# Shaping a minibinder for a YjgF-like protein

The target, a YjgF-like protein from leotiomyceta: MKKYHSTTSPFEQRIGYYRAVRHGQQIFVSGTTAVDPTSPPSAPKILFPGDARQQAQVALTECIKAVQALGGKGAESIVRVRMFVARNDICGDVGEGFRQVLGKQNGEEFGAAATMIVVHDGFIDRDMLVEIEVDAIV

The starting binder, 87 residues long: GKLELTREDRRDLKLFARLFLRGRLEILVFLYLFAELAERVSERAGGKLPPEYAELAAKAAEAVKAGKSSEEEVAEFKEFVRQALSQ

A model of the two together, with the target as the first chain:
């Protein structure tokens, strides 16, 4: 039986998708960008324009929030991360954002299998530099 | 101070605070998330936050708008979240 999580993100309403879906012990988080959740659906705003590292951190944190909302423990429940990047020259910044939020650290075991791919035609909004989806197992 | 947080607000605050204290979030990203949470809590409380939280939320919003935060502000937020997590 599927469980759903929605936020106030304007794109969820506009496109008609959920932030995350849980089926059994698996949680799937939709592609998430650093959109300002307080911006109106008619004029969405992107946080930290020009800064792919900070956008990645926002997007990853929103993904972790969604995992927790559906009963996951947070970052340690995440097993797969896919990062879609607007340009080749910002991959390093996106990777650093990923390393900071989900990279291995001393004394703790967590991390995820990860994929990073550059998309040539960009995203829905030109200020979107990264879109991130995650899968979690609880 | 004493804050009446929903279960979801407490979960979000703990997440942001733990990531921040572990060096897993940059200061401006943490401050944005903190300010957004504070705004959400304030709206439910009719625009009233305890004075100490209101002061921190205003500092966070201002730092995010300015695109920078001082070392003193970073230390202040670290101390605040350490205390919040220990209670």
């Amino acid at each position: 039986m599927k469980k759903y999580h929605s936020t106030t993100s304007p794109f969820e309403q506009r496109i008609g998708y959920y932030r995350a879906v849980r089926h059994g012990q698996q949680i799937f988080v939709s592609g998430t960008t650093a959109v300002d959740p307080t911006s109106p659906p008619s004029a969405p705003k992107i946080l930290f324009p020009g800064d792919a590292r900070q956008q990645a951190q926002v997007a990853l944190t929103e993904c972790i929030k969604a995992v927790q909302a559906l009963g996951g423990k947070g970052a340690e429940s995440i097993v797969r991360v896919r990062m879609f990047v607007a340009r080749n020259d910002i991959c390093g910044d996106v990777g650093e954002g990923f390393r900071q939020v989900l990279g291995k650290q001393n004394g703790e075991e967590f991390g995820a299998a990860a994929t990073m791919i550059v998309v040539h035609d960009g995203f829905i909004d030109r200020d979107m530099l990264v879109e991130i989806e995650v899968d979690a197992i609880v | 101070g004493k804050l009446e947080l929903t279960r979801e607000d407490r979960r979000d605050l703990k997440l942001f605070a733990r990531l921040f204290l572990r060096g897993r979030l940059e200061i401006l990203v943490f401050l944005y998330l903190f300010a957004e949470l504070a705004e959400r809590v304030s709206e439910r409380a009719g625009g009233k936050l305890p004075p100490e939280y209101a002061e921190l939320a205003a500092k966070a919003a201002e730092a995010v708008k300015a695109g920078k935060s001082s070392e003193e502000e970073v230390a202040e937020f670290k101390e605040f979240v350490r205390q919040a997590l220990s209670q």

The site centres on a target helix running through Arg53, Gln57, Thr61 and Lys65, flanked by the Phe48 loop and a helix ending near Gln100. The binder meets it with its first two helices and their connecting loop. All structures and changes in binding here come from computation, not experiment. Each mutant makes replacements in the best design so far, initially the starting binder.

## Mutant 1

Q: Is D12E/R22Y/R24H a poorer binder than the starting design?

A: Yes, it is predicted to be far poorer. In the binder's loop, Arg24 hydrogen-bonds to the target backbone at Gln100, Val101 and Gly103. The shorter histidine keeps only the first of these bonds, a plausible cost despite a new one to target Gln105. Binder Glu12 gains a salt bridge, while Tyr22 makes no lasting contact.

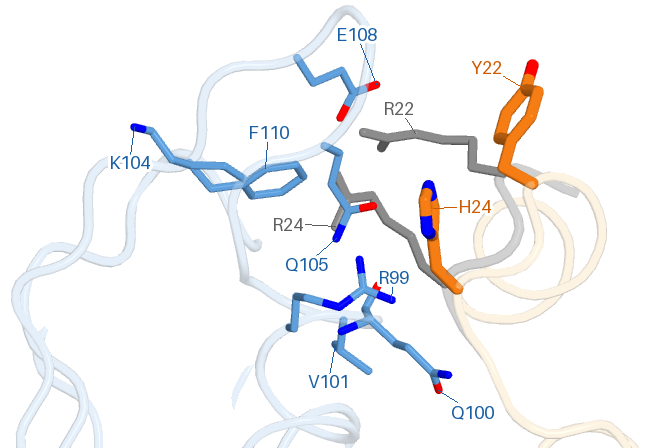
R24H and R22Y with target Gln100, Val101 and Gln105; old side chains are gray, new ones orange and target residues blue. These views use one predicted model apiece and draw its polar contacts as dashes; a bond that most other predictions lack is treated as absent in the text.

## Mutant 2

Q: Does D12E/R22Y reduce the binder's affinity?

A: Yes, it reduces the predicted affinity. Binder Glu12 again pairs with target Lys65, while binder Phe16 leaves target Thr61 and Lys65. The drop is smaller with Arg24 retained, so R24H appears to do additional harm in mutant 1.

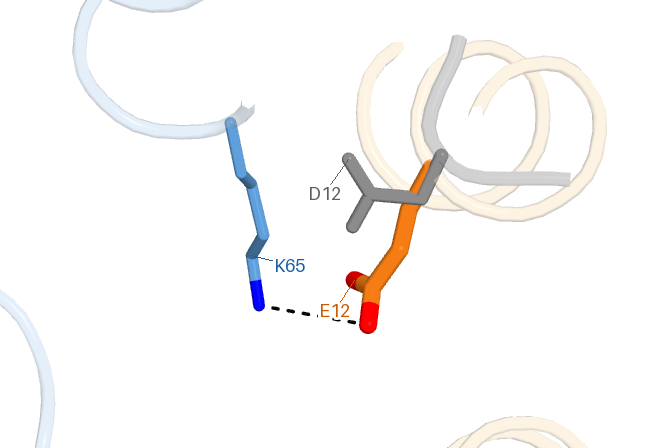
D12E beside target Lys65.

## Mutant 3

Q: Would R11Y/L15I/V29F tighten or loosen the grip on the target?

A: Loosen it greatly, by prediction, and no reliable bound arrangement emerges. Val29, on the binder's second helix, normally nestles against target Phe48, Gln54 and Gln57. Phenylalanine may be too large there, though the two first-helix replacements could also be responsible.

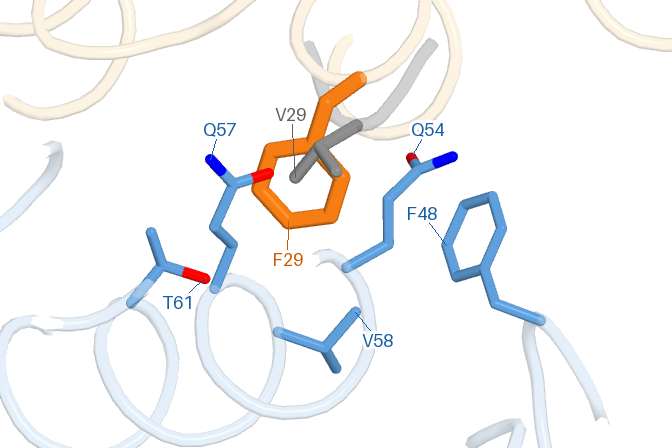
V29F among target Phe48, Gln54 and Gln57.

## Mutant 4

Q: Is L15M/L33Q/E39R a poorer binder than the starting design?

A: No, it is predicted to bind better and becomes the best design so far. On the first helix, Met15 keeps leucine's contacts with target Ile64 and Lys65 and adds Thr61 and Gln68. On the second, Leu33 only rests against target Thr61, whereas glutamine hydrogen-bonds to Thr61, Glu62 and Lys65, which seems to suit this polar patch. Binder Arg39 also picks up target Thr38. No single replacement can claim the gain.

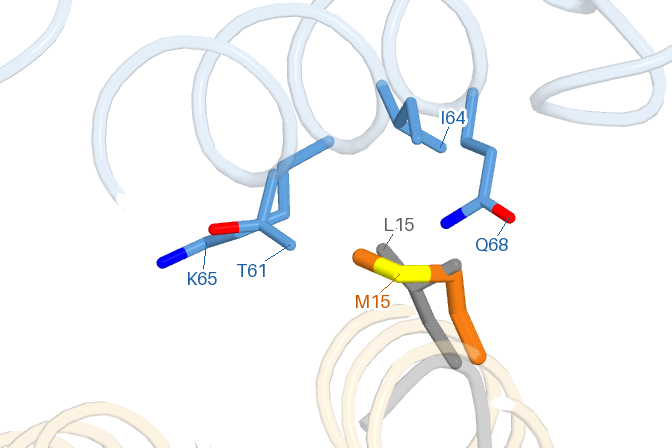
L15M with target Thr61, Ile64, Lys65 and Gln68.

## Mutant 5

Q: Does G67Q/F77I reduce affinity for the target?

A: No, it raises the computed affinity, and both replacements are carried forward. Gln67, in a binder loop, only grazes target Phe48, Pro49 and Gln54, while position 77, on the fourth helix, has no stable contact before or after. Elsewhere, binder Gly23 gains a backbone hydrogen bond to target Gln100 as binder Glu26 loses its bond there. These contacts do not clearly explain the improvement.

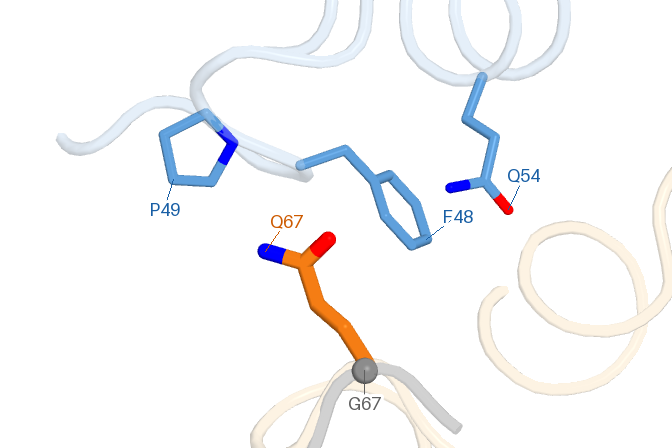
G67Q near target Phe48, Pro49 and Gln54.

## Mutant 6

Q: Would M15Y/L25S/R39H tighten or loosen the grip?

A: Loosen it, the prediction says. Binder Tyr15 reaches target Gly74 and Ala75 but abandons Thr61 and Gln68. Binder Ser25 exchanges packing against target Gln57 for a backbone bond to Gln100, and binder His39 stays on target Thr38. Lost packing along the central helix may outweigh the new bonds.

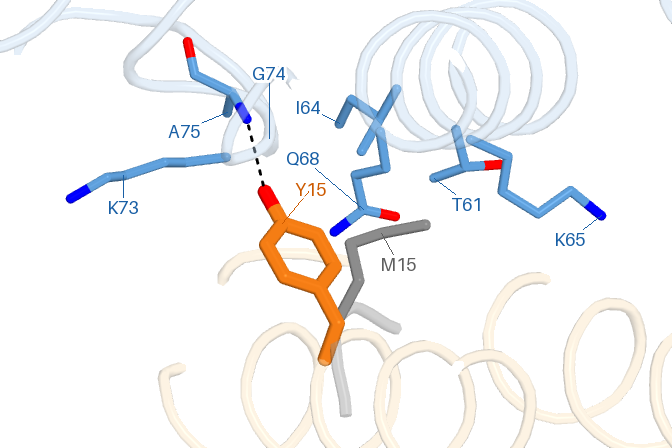
M15Y with target Ile64, Gly74 and Ala75.

## Mutant 7

Q: Is R11G/E26T a poorer binder than the best design so far?

A: No, it is predicted to be equivalent, and is not adopted. In the binder's loop, Thr26 gives up glutamate's salt bridge with target Arg53, but hydrogen-bonds to Gln54 and keeps the backbone bond to Gln57. Binder Gly11 replaces arginine's packing against target Gln68 with a backbone bond. These exchanges may balance.

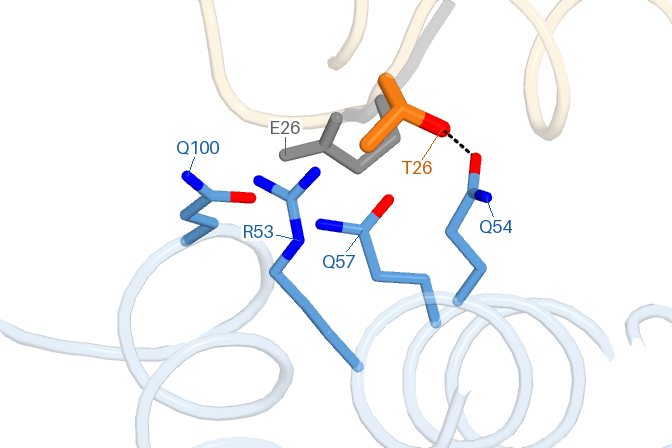
E26T with target Arg53, Gln54 and Gln57.

## Mutant 8

Q: Does R7P/E26T/Q83E reduce affinity?

A: No, it leaves the predicted affinity about as it is. Binder positions 7 and 83, on the first and fourth helices, engage the target in neither form. Thr26 makes the same exchange as before, suggesting that the bridge to target Arg53 is dispensable.

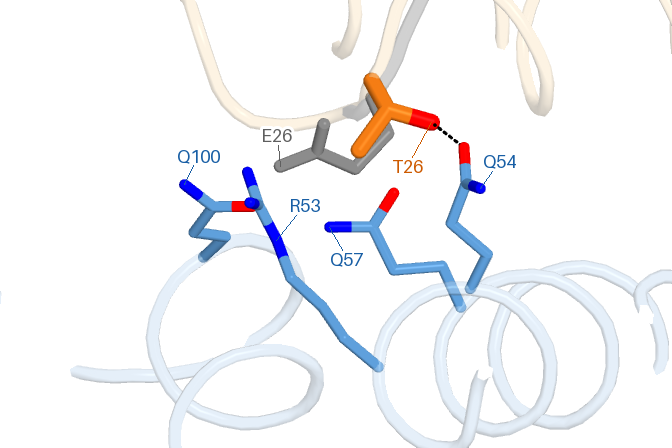
E26T near target Arg53, Gln54, Gln57 and Gln100.

## Mutant 9

Q: Would E8Q/E43A tighten or loosen the grip?

A: Likely neither, as modelled. First-helix Gln8 gains a contact with target Ala69, apparently too peripheral to matter, and second-helix position 43 remains out of steady contact.

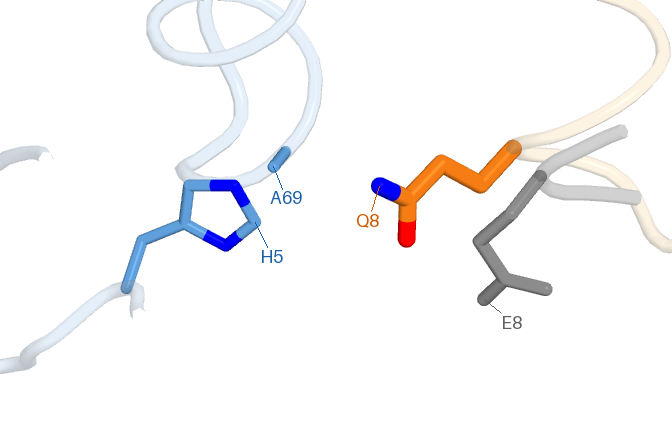
E8Q with target His5 and Ala69.

## Mutant 10

Q: Is R11G/E26T/E55R a poorer binder than the best design so far?

A: No, it is expected to bind about equally. Binder Gly11 and Thr26 repeat their bonds from mutant 7, and the charge reversal on the third helix creates no lasting contact.

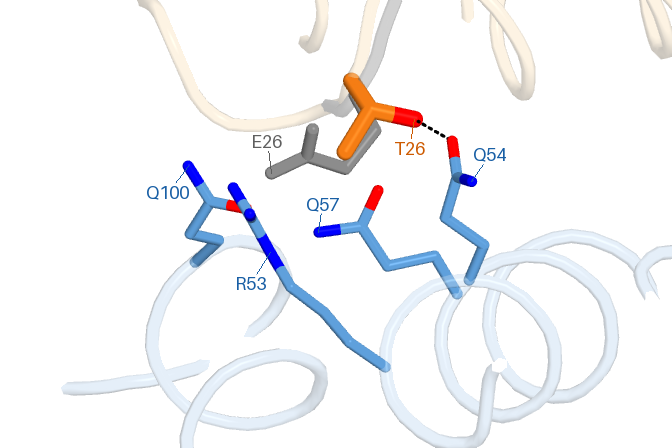
E26T beside target Arg53, Gln54 and Gln57.

## Mutant 11

Q: Does R11G/E43A reduce affinity?

A: No, the computed affinity is essentially unchanged. Binder Ala43 has no steady partner, and Gly11 again bonds through its backbone to target Gln68. The arginine side chain it replaces seems to contribute little.

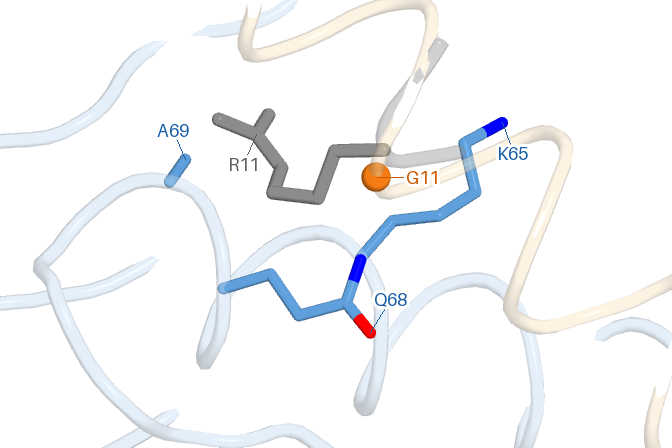
R11G with target Lys65, Gln68 and Ala69.

## Mutant 12

Q: Would L25Y/R39Q tighten or loosen the grip?

A: Loosen it, by prediction. In the binder's loop, Tyr25 keeps target Gln57, adds Val101 and hydrogen-bonds to Thr61. However, binder Met15 loses target Thr61 and Gln68, and binder Gln39 lets go of target Thr38. The ring may disturb neighbouring packing, but either replacement could carry the cost.

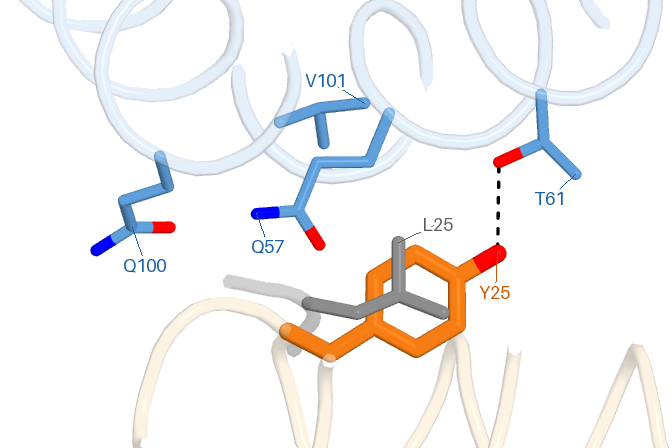
L25Y among target Gln57, Thr61 and Val101.

## Mutant 13

Q: Is R24Y/V29F a poorer binder than the best design so far?

A: Yes, it is predicted to be much poorer, with no dependable placement on the target. Binder Arg24 normally bonds to the backbone of target Gln100 and Gly103 and pairs with Glu108, a combination tyrosine cannot supply. Both mutants containing V29F lack a reliable placement, which suggests crowding without isolating it.

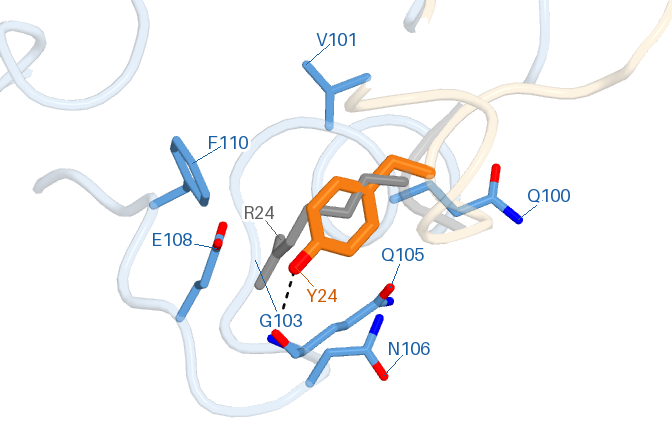
R24Y with target Gln100, Gly103 and Glu108.

## Mutant 14

Q: Does R11E/R24N/Q33F reduce affinity?

A: Yes, the modelled affinity falls. Binder Asn24 holds target Gln100 but loses Gly103, Gln105 and Glu108. Binder Phe33 substitutes packing for glutamine's hydrogen bonds, and Glu11 merely brushes target Gln68. The lost polar contacts at 24 and 33 are both plausible causes.

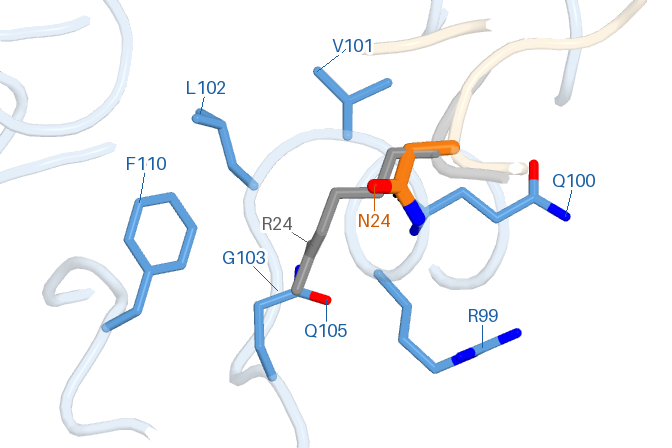
R24N with target Gln100, Gly103 and Gln105.

## Mutant 15

Q: Would E36D/S70T tighten or loosen the grip?

A: Probably neither, according to the prediction. Second-helix Asp36 leaves target Pro37 and forms a salt bridge with Lys65, but also approaches the target's negative Glu62, so attraction and repulsion may cancel. Binder loop position 70 remains without a steady contact.

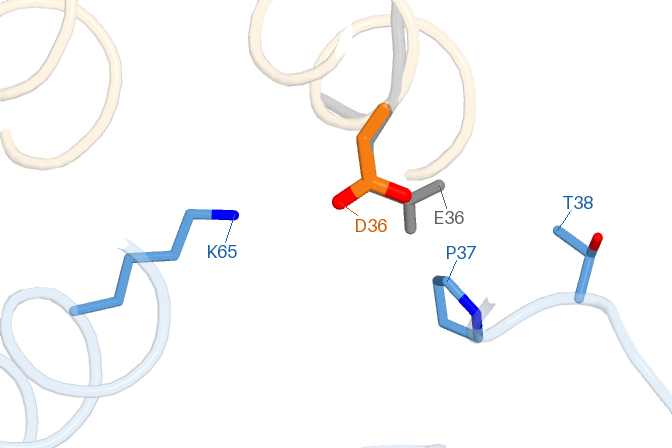
E36D near target Pro37, Thr38 and Lys65.

## Mutant 16

Q: Is Q33E/Q67R a poorer binder than the best design so far?

A: No, it is computed to be equivalent. Binder Glu33 keeps the bond to target Thr61 and pairs with Lys65, but its hydrogen bond to Glu62 gives way to a meeting of like charges. Binder Arg67 settles against target Phe48 and Pro49, bonding to the latter's backbone, yet the mutant gains nothing overall.

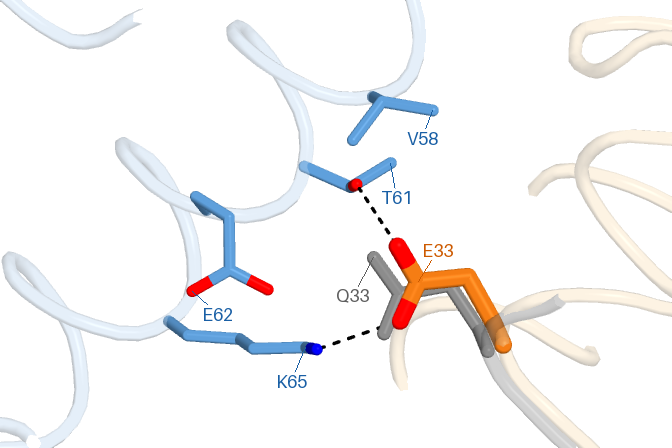
Q33E with target Thr61, Glu62 and Lys65.

## Mutant 17

Q: Does R24D/L25M/L28M reduce affinity?

A: Yes, it lowers the predicted affinity. Short, negative Asp24 still touches target Gln100 but loses arginine's hydrogen bonds and salt bridge, a likely cost. The binder's packing also thins, as Met25 only skims target Gln57 and Thr61, and second-helix Met28 loses target Gln54.

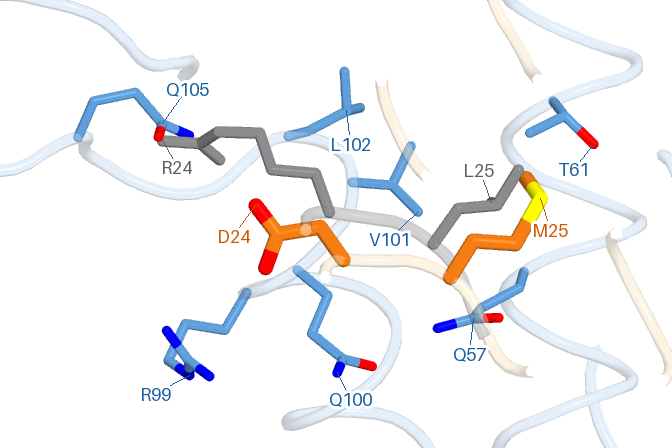
R24D and L25M with target Gln57, Thr61 and Gln100.

## Mutant 18

Q: Would R11I/E26D tighten or loosen the grip?

A: Neither is expected. Binder Ile11 rests against target Gln68 as arginine does. Binder Asp26 preserves the bridge to target Arg53 and hydrogen-bonds to Gln54 and Gln57, so the shorter acid seems an adequate substitute.

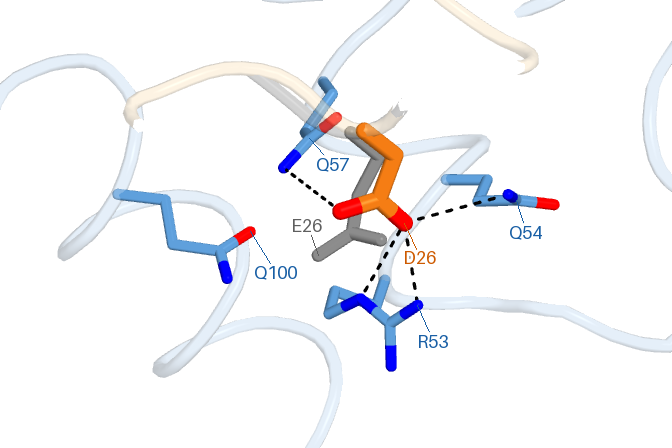
E26D with target Arg53, Gln54 and Gln57.

## The resulting design

The best design overall is mutant 5, which carries L15M/L33Q/E39R/G67Q/F77I and is predicted to bind far better than the start.

Its sequence: GKLELTREDRRDLKMFARLFLRGRLEILVFLYQFAELARRVSERAGGKLPPEYAELAAKAAEAVKAQKSSEEEVAEIKEFVRQALSQ

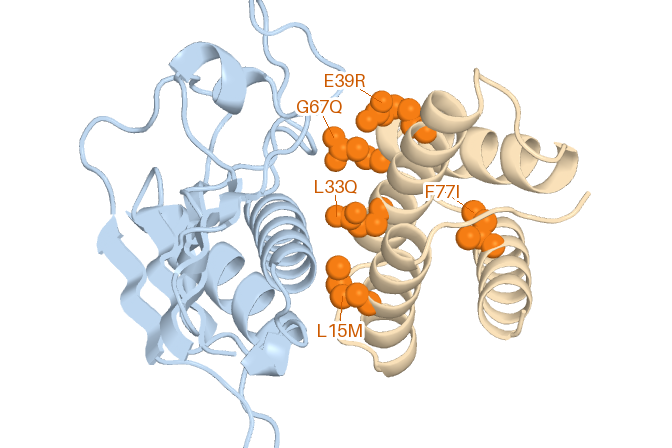
The final complex, with the target pale blue, the binder pale orange and side chains that differ from the start as orange spheres.

## What this target wants

The predictions favor arginine at binder position 24, long and positive enough to reach both the target backbone near Gln100 and Glu108. Every mutant replacing it fares worse, although each carries other replacements too. They also favor moderately sized hydrophobic side chains along the target's central helix, supplied by binder Met15, Leu25, Leu28 and Val29, with Tyr32 against target Leu47 and Phe48.

Binder position 33 appears best served by a hydrogen-bonding side chain facing target Thr61, Glu62 and Lys65. Position 26 accepts glutamate, aspartate or threonine, all retaining the backbone bond to target Gln57, and position 11 tolerates even glycine.

The predictions argue against aromatic rings at binder positions 15, 24, 25, 29 and 33, though these appear only in combined mutants. Nor do they reward new salt bridges to target Lys65: no mutant that adds one improves the predicted binding.